The starting design is a 125-residue nanobody directed at transketolase, and it has no well-defined position on that target. All structures and binding outcomes described here are computed predictions, and none has been measured in an experiment.

Target sequence: MALEDLAMFRSVPMSTVFYPSDGVSTEKAVELAANTKGICFIRTSRPENAIIYSNKEDFQIGQAKVVLKSQDDQVTVIGAGVTLHEVAAAFLMKKEKINIRVLDPFTIKPLDRKLILDSARATKGRILTVEDHYYEGGIGEAVSSAVVGEPSVTVTRLAISQVPRSGKPAELLKMFGIDKDAIVQAVKGLVSKA

Starting nanobody: EVQLVESGGGVVQPGGSLRLSCAASGFTFDYYALYWYRQAAGIERELIASIWGDRYKHYVDSVKGRFTISRDNSENTMYLQMNSLRAEDTGLYYCAKSRSDGIMIGPGGYRFDYWGQGTLVTVSS

Here is the predicted structure of the unmutated complex.
Amino acid sequence: MALEDLAMFRSVPMSTVFYPSDGVSTEKAVELAANTKGICFIRTSRPENAIIYSNKEDFQIGQAKVVLKSQDDQVTVIGAGVTLHEVAAAFLMKKEKINIRVLDPFTIKPLDRKLILDSARATKGRILTVEDHYYEGGIGEAVSSAVVGEPSVTVTRLAISQVPRSGKPAELLKMFGIDKDAIVQAVKGLVSKA
Amino acid sequence: EVQLVESGGGVVQPGGSLRLSCAASGFTFDYYALYWYRQAAGIERELIASIWGDRYKHYVDSVKGRFTISRDNSENTMYLQMNSLRAEDTGLYYCAKSRSDGIMIGPGGYRFDYWGQGTLVTVSS
Repeated sequence: MALEDLAMFRSVPMSTVFYPSDGVSTEKAVELAANTKGICFIRTSRPENAIIYSNKEDFQIGQAKVVLKSQDDQVTVIGAGVTLHEVAAAFLMKKEKINIRVLDPFTIKPLDRKLILDSARATKGRILTVEDHYYEGGIGEAVSSAVVGEPSVTVTRLAISQVPRSGKPAELLKMFGIDKDAIVQAVKGLVSKA
Repeated sequence: EVQLVESGGGVVQPGGSLRLSCAASGFTFDYYALYWYRQAAGIERELIASIWGDRYKHYVDSVKGRFTISRDNSENTMYLQMNSLRAEDTGLYYCAKSRSDGIMIGPGGYRFDYWGQGTLVTVSS
């Protein structure tokens, strides 16, 4: 896996960059890309990932999906691919008492700026991005750029900061600080700050 | 040491058929999308077909219905079956691979890290 590929393809003029999180959204991304002018890049997930979306789900370029939402959400968490599944595991399978909003961007370029901003405003201006990509040029950087003009919005980022070593997938996620436990700790840290 | 070696080019009359092969080595073949590009004289390389896994195939409009991309993972080989060939199909045909295991669709080839040497297809009467 190339941990810099989102950065590489985000930099291509007029490109469309997808990161679908399951087999259903991957098929939709391929269909959309086939009908889009210019270079499209689809960052793929392993086929064994759980299916999140119904085959009837509507996907559009530049429209993110709300995966988890409640009335009193404290943080907006943005993940894609493996990290979307980690966030879901942390807050659907564990009995955490902190309400969060979870977004799946679907496209990294163009980004759904409106939904991201609306979600941030509904969650006290707190955004956490989590990605299996280097810090440079990834999802967190795209989100930060999209909201930079909003003084009440803060972006906290979890990403990869070192060259990978051999290891099992769960051990690598833990080593990189992007596993479910790291996500829970980051959310708790954000909520405890006034 | 990624290697991509094209073969199967040649001279054929309009309406004829050719089957191109791309023998691959130096990477886990099953994990990657693979691509066919062609280059006519004086024109930049153009994507003509792509394949990811067994299910996801894409063709540019000019070859839809005439060309079929396929792969044999047991032989680490990708194929392009070209039927109903036309004079405008003449060109140098390349297989390509990116460093990323993602799927690329669209024009241009400047984002691919690995190319074969090409195999020449000439369609003339």

Residues are numbered sequentially along each chain, not by an antibody scheme, and belong to the nanobody unless marked as the target's.

## Trial 1: Positions 104 and 110

With Met104→Asn + Tyr110→Thr, predicted affinity decreases. Both mutations replace a large CDR3 side chain with a smaller, polar one, which may remove surface useful for packing. Neither design can be placed reliably, so no contacts support that explanation. The starting sequence remains the working design.

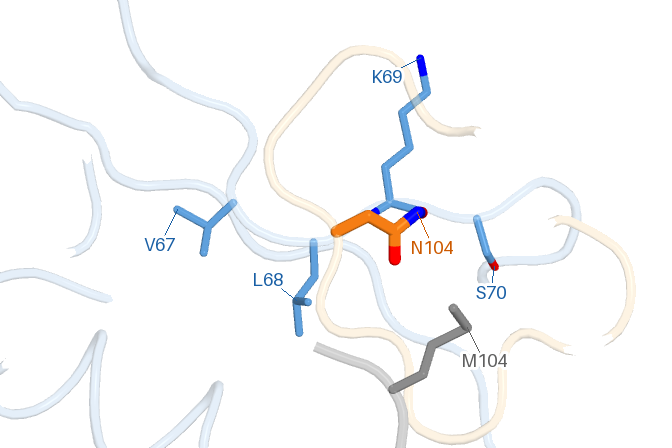
Met104→Asn, with the old binder laid onto the new pose, the old side chain in gray, the new one in orange, and target Val67, Leu68, Lys69 and Ser70 in blue. Dashes in these pictures mark polar contacts in a single prediction; the text counts only contacts that most of the models share.

## Trial 2: Position 103

The Ile103→Met variant is predicted to bind more tightly. The nanobody now takes up a definite position, with the backbone of Met103 in CDR3 hydrogen-bonded to that of target Ile42, a strand residue. Since this bond involves only main-chain atoms, the side chain probably acts indirectly: methionine lacks isoleucine's branch next to the backbone and may let the loop settle against the strand. The mutation is carried forward.

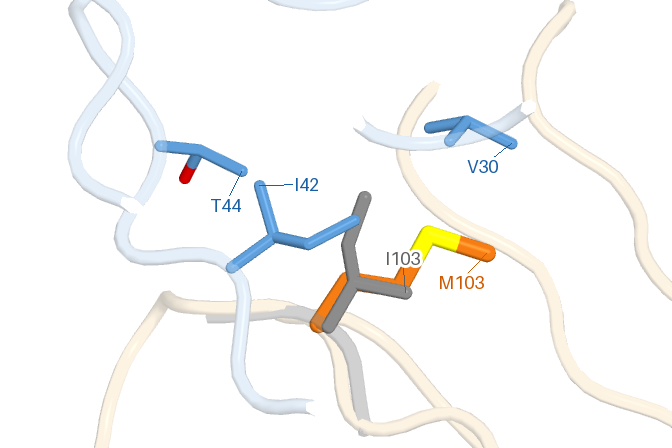
Ile103→Met, with target Val30, Ile42 and Thr44.

## Trial 3: Positions 31 and 56

Tyr31→Asn + Tyr56→Arg makes predicted affinity fall sharply. In the working design, Tyr31 of CDR1 lies against target Arg46 and hydrogen-bonds to it, while Tyr56 of CDR2 rests on target helix residues Thr26, Glu27 and Val30. The variant has no dependable placement. A flexible, charged arginine may be a poor substitute for a ring covering that helix, but the two mutations cannot be judged separately here. Both are discarded.

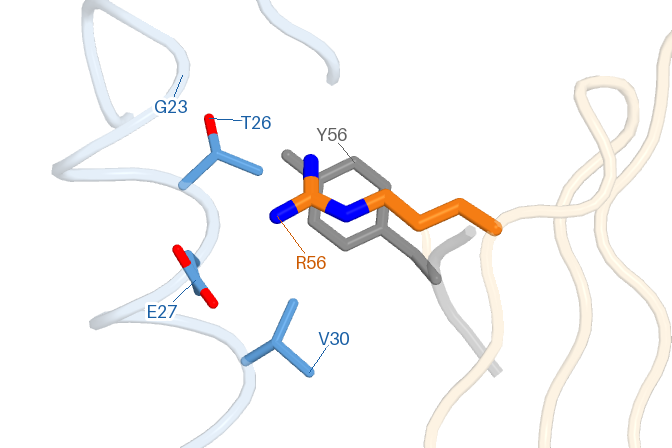
Tyr56→Arg, with target Gly23, Thr26, Glu27 and Val30.

## Trial 4: Position 102

The predicted effect of Gly102→Ala is strongly negative. Gly102 in CDR3 brushes target Phe41, Ile42, Arg43 and Thr44, and with alanine the pose becomes uncertain. Glycine takes little room and permits unusual backbone angles, so the loop, as it sits in this design, may be unable to accommodate a methyl group. Glycine stays.

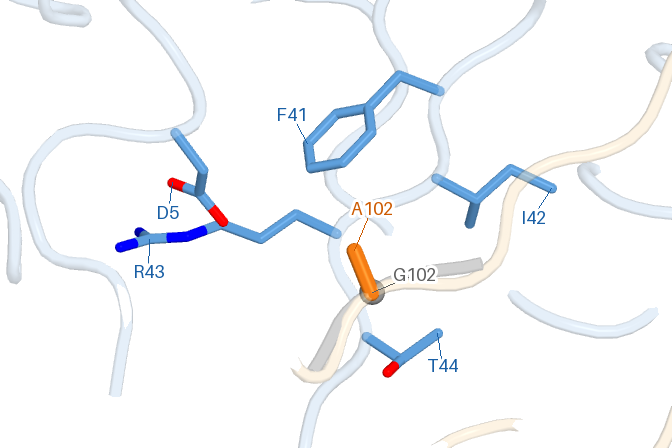
Gly102→Ala, with target Asp5 and Phe41 through Thr44.

## Trial 5: Position 57

After Lys57→Thr, the nanobody is predicted to bind more weakly. Lys57 in CDR2 has no consistent partner on the target, yet replacing it leaves the complex poorly defined. The contacts do not explain the loss, and the mutation is dropped.

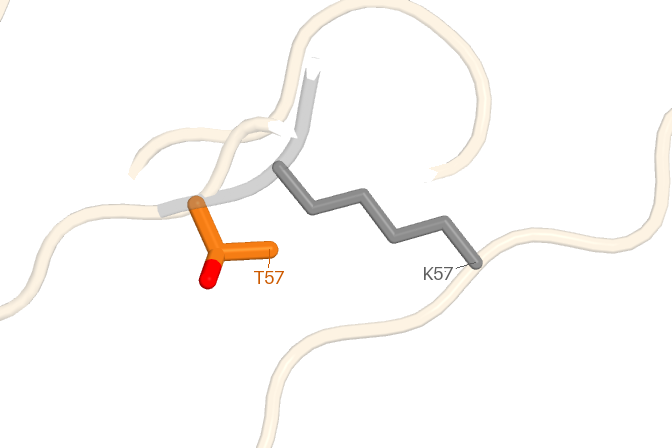
Lys57→Thr, with no target residue near enough to draw.

## Trial 6: Positions 31 and 53

With Tyr31→Arg + Gly53→Leu, predicted affinity rises. Position 31 gives up its hydrogen bond and packing with target Arg46, and position 53 in CDR2 makes no lasting contact before or after. Elsewhere, Tyr110 leaves target Phe9, and Asp101 no longer lies close to target Asp5. Separating those two negative charges may outweigh the lost contacts, although neither mutation can be credited alone. Both enter the working design.

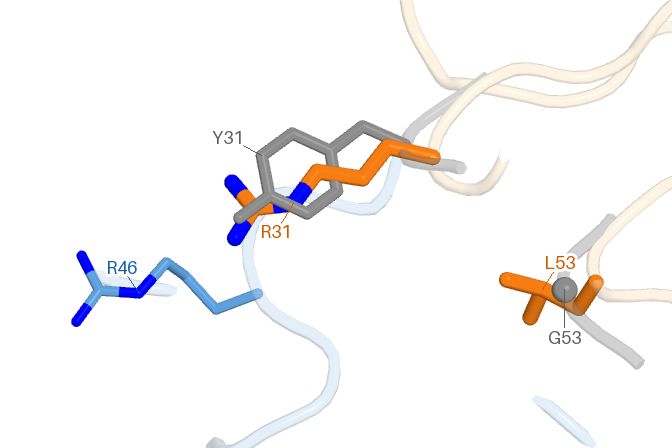
Tyr31→Arg + Gly53→Leu, with target Arg46.

## Trial 7: Position 102

When Gly102→Ala is made in the updated design, predicted affinity decreases steeply. Glycine again skims the target from Phe41 to Thr44, and the alanine variant again finds no clear position. The changes in CDR1 and CDR2 have apparently not made CDR3 more tolerant. The working design is unchanged.

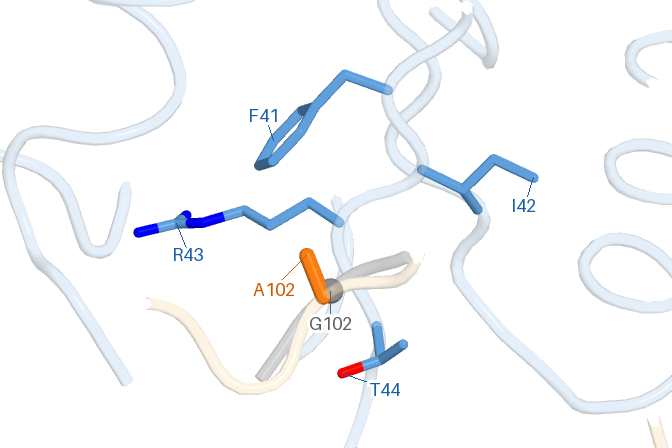
Gly102→Ala, with target Phe41, Ile42, Arg43 and Thr44.

## Trial 8: Position 32

Tyr32→Phe leaves predicted affinity about the same. Tyr32 in CDR1 only grazes target Met1, and phenylalanine has no regular contact. The hydroxyl group that distinguishes them seems to contribute little at this edge of the interface. Tyrosine is retained.

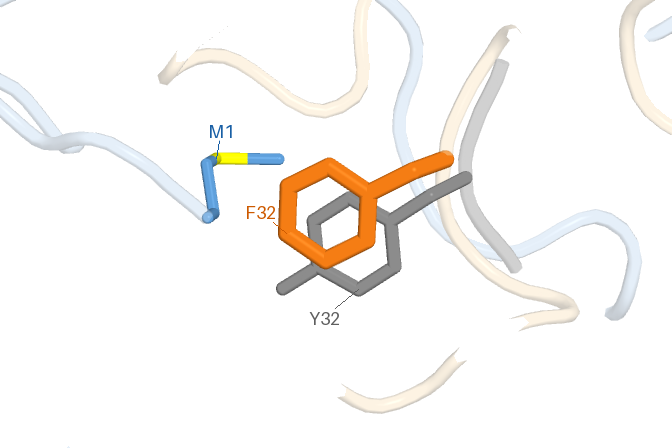
Tyr32→Phe, with target Met1.

## Trial 9: Positions 34 and 102

The Leu34→Met + Gly102→Ala variant is predicted to bind far more weakly. Leu34 in CDR1 does not engage the target, Gly102 touches it lightly from Phe41 to Thr44, and the double mutant cannot be placed with confidence. Alanine alone causes a large loss in this same background, so it is enough to account for the result, and Met34 offers no evident rescue. Neither is kept.

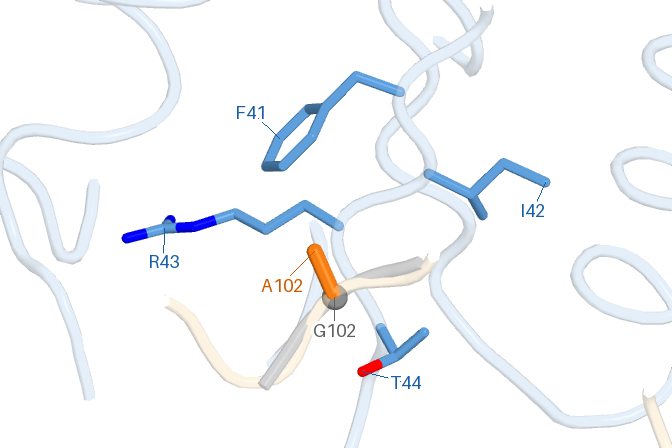
Gly102→Ala, with target residues Phe41 through Thr44.

## Trial 10: Position 99

For Arg99→Val, the predicted effect is roughly neutral. Arg99 in CDR3 forms a salt bridge with target Glu4, whereas valine packs against target Met8. The new nonpolar contact plausibly makes up for the lost charge pair. The working design keeps arginine.

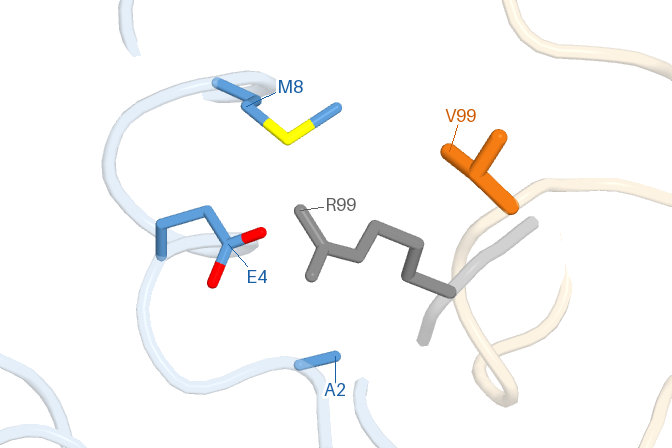
Arg99→Val, with target Ala2, Glu4 and Met8.

## Trial 11: Position 99

With Arg99→Leu, predicted affinity falls. Leucine also forfeits the salt bridge to target Glu4, but makes only a glancing contact with target Ala2. Tyr110 gains a hydrogen bond to the backbone of target Met8 and packing against target Phe9, evidently without covering the loss. The comparison with valine suggests that a hydrophobic residue here must itself pack well to replace the salt bridge. Leucine is rejected.

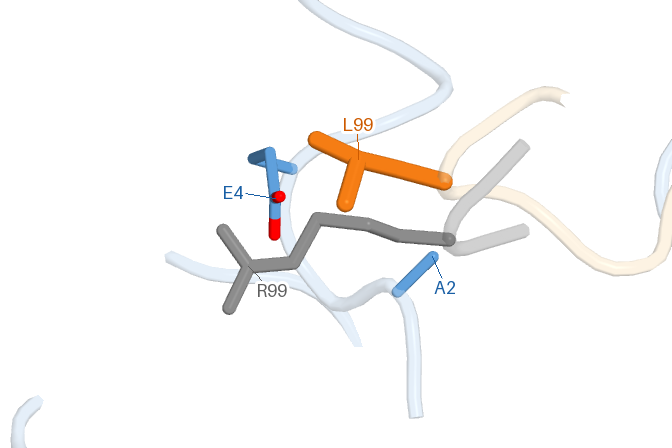
Arg99→Leu, with target Ala2 and Glu4.

## Trial 12: Positions 57 and 100

Lys57→Thr + Ser100→Thr has a large negative predicted effect. Ser100 in CDR3 hydrogen-bonds to target Asp5 and fits against both that residue and target Phe41. In the variant the nanobody shifts: Thr100 just reaches target Ala34, Thr57 brushes target Met8, and Arg99 loses its salt bridge. Threonine's extra methyl group may crowd the site that serine occupies, but Lys57→Thr is itself unfavorable in trial 5, so both could contribute. The pair is set aside.

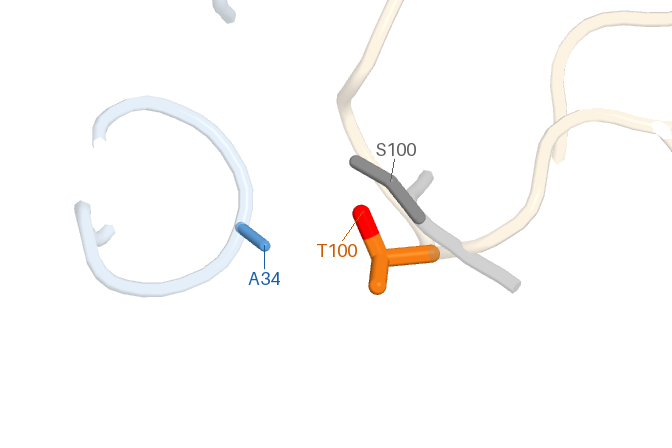
Ser100→Thr, with the old binder laid onto the new pose and target Ala34 drawn.

## Trial 13: Position 52

Trp52→Glu greatly decreases predicted affinity. Trp52 in CDR2 lies against target Thr26 and Thr44, and with glutamate no reliable pose remains. A small, charged group probably cannot replace the broad indole surface, and it is costly to shield from water. Tryptophan stays.

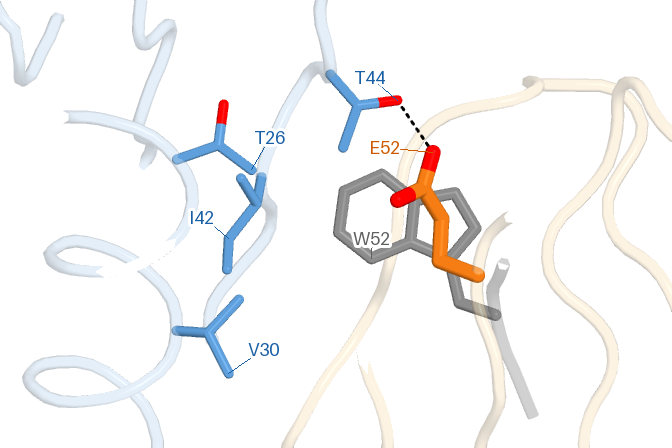
Trp52→Glu, with target Thr26, Val30, Ile42 and Thr44.

## Trial 14: Positions 98 and 113

With Ser98→Ala + Asp113→Val, predicted affinity increases. These positions, near the two ends of CDR3, have no sustained target contact in either design. Meanwhile, Arg99 loses its salt bridge to target Glu4, and Ser100 its hydrogen bond to target Asp5. The contacts therefore do not explain the gain, though a less polar base might alter how the loop is held. Both mutations are carried forward.

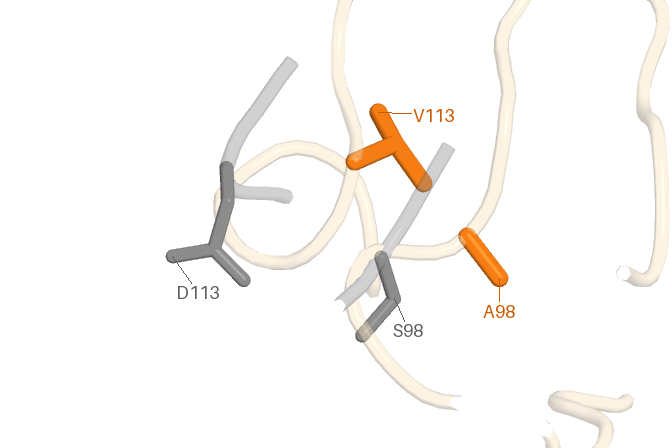
Ser98→Ala + Asp113→Val, with no target residue near enough to draw.

## Trial 15: Position 112

The Phe112→Leu variant is predicted to bind more weakly. Phe112 in CDR3 covers a hydrophobic patch made of target Met8, Phe9 and Val12, of which leucine reaches only Phe9. Arg99 gains packing with target Met8 and Ser100 recovers its hydrogen bond to target Asp5, but these seem not to replace the ring's wider coverage. Phenylalanine is retained.

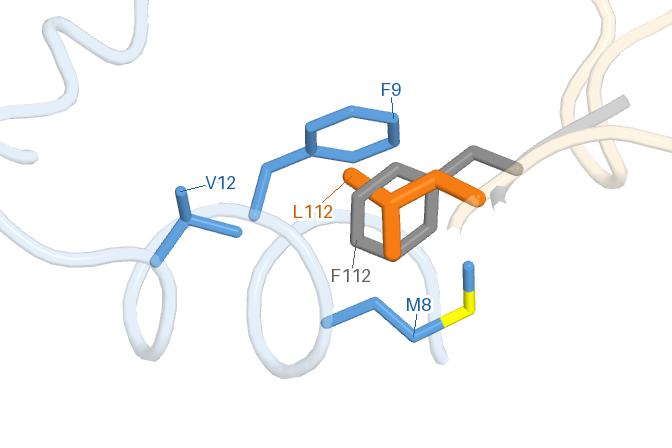
Phe112→Leu, with target Met8, Phe9 and Val12.

## Trial 16: Position 102

When Gly102→Ala is made in the current working design, predicted affinity rises. Where glycine only skims target Phe41 through Thr44, alanine packs against target Phe9. Its neighbors rearrange: Met104 moves from target Phe9 to target Phe41, Phe112 also reaches target Phe41, and Ser100 stops packing against target Asp5.

This background differs from that of trial 7 only by Ser98→Ala + Asp113→Val. That pair thus reverses the effect of alanine, perhaps by letting CDR3 adopt an arrangement with room for the methyl group. Ala102 joins the working design.

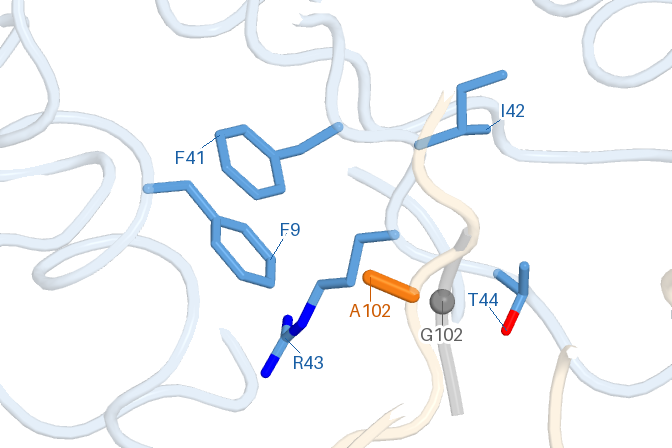
Gly102→Ala, with target Phe9 and Phe41 through Thr44.

## Trial 17: Position 52

With Trp52→Met, the nanobody is predicted to bind much more weakly. Both side chains rest against target Thr44, so the contact partners alone do not explain the drop. Since charged and nonpolar replacements both fare badly, the size and rigidity of the indole ring probably matter. Trp52 is kept.

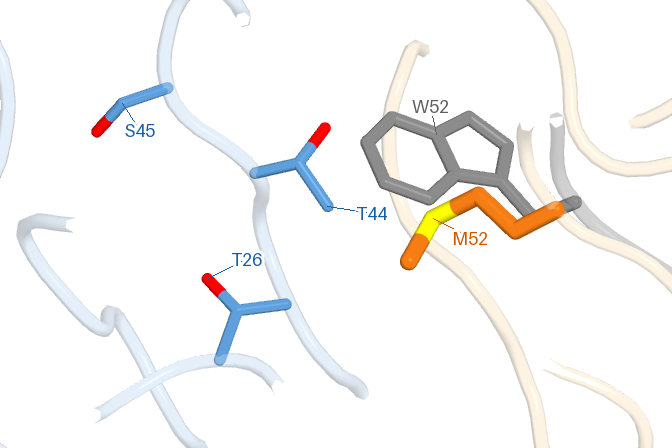
Trp52→Met, with target Thr26, Thr44 and Ser45.

## Trial 18: Positions 103 and 111

The predicted effect of Met103→Tyr + Arg111→Tyr is negative. Tyr103 preserves the backbone hydrogen bond with target Ile42 and adds packing against it, while position 111, also in CDR3, loses a faint contact with target Val12. A rigid ring may suit position 103 less than methionine does, or Arg111 may help support the loop, and this trial cannot distinguish the two. Neither mutation is adopted.

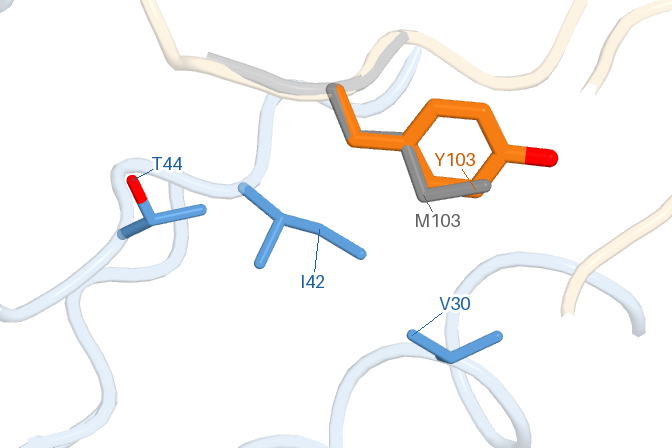
Met103→Tyr, with target Val30, Ile42 and Thr44.

## The resulting design and what the target favors

The best design is that of trial 16, which carries Tyr31→Arg + Gly53→Leu + Ser98→Ala + Gly102→Ala + Ile103→Met + Asp113→Val. It has a confidently modelled interface and is predicted to bind far more tightly than the starting nanobody.

Final nanobody: EVQLVESGGGVVQPGGSLRLSCAASGFTFDRYALYWYRQAAGIERELIASIWLDRYKHYVDSVKGRFTISRDNSENTMYLQMNSLRAEDTGLYYCAKARSDAMMIGPGGYRFVYWGQGTLVTVSS

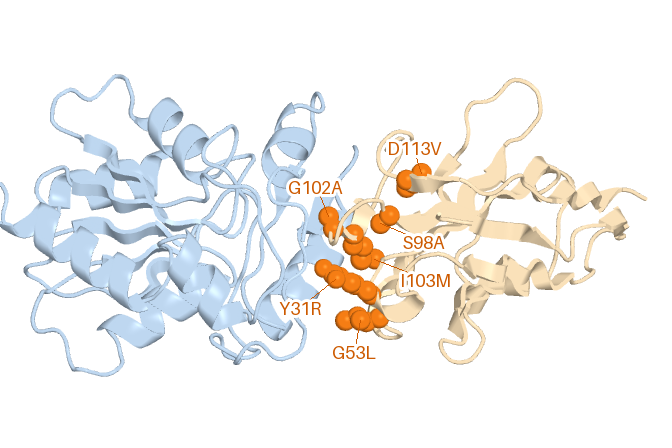
The whole final complex, with the target in pale blue, the binder in pale orange, and side chains that differ from the start as orange spheres.

The predictions favor a CDR3 that runs along the target's strand, with backbone hydrogen bonds from Ile105 to target Cys40, Met103 to target Ile42, and Asp101 to the nearby target Thr44. Flexible methionine is preferred over isoleucine at 103. Nonpolar packing surrounds this pairing: Ala102 meets target Phe9, Met104 target Phe41, Ile105 target Ala33 and Pro107 target Gly38, while the aromatic Phe112 spans target Met8, Phe9, Val12 and Phe41. Alanine at 102 is favored only alongside Ala98 and Val113, and glycine is much preferred in the other backgrounds tried.

In CDR2, the predictions favor tryptophan at 52, against target Thr44. The modelled interface also has Tyr56 on the target helix at Thr26, Glu27 and Val30, Arg55 in a salt bridge with target Glu27, His58 on target Ala34 and Leu53 on target Pro47. CDR1 appears to contribute less, and Arg31 ends up near the like-charged target Arg46, so its presence does not show that a positive charge helps there.

The changes to avoid, on these predictions, are replacing the ring at 52 or 112 with a smaller, nonaromatic side chain, and introducing threonine at 57 or leucine at 99. Mutations at 56, 100 and 104 also call for caution, although each is tested only as part of a pair.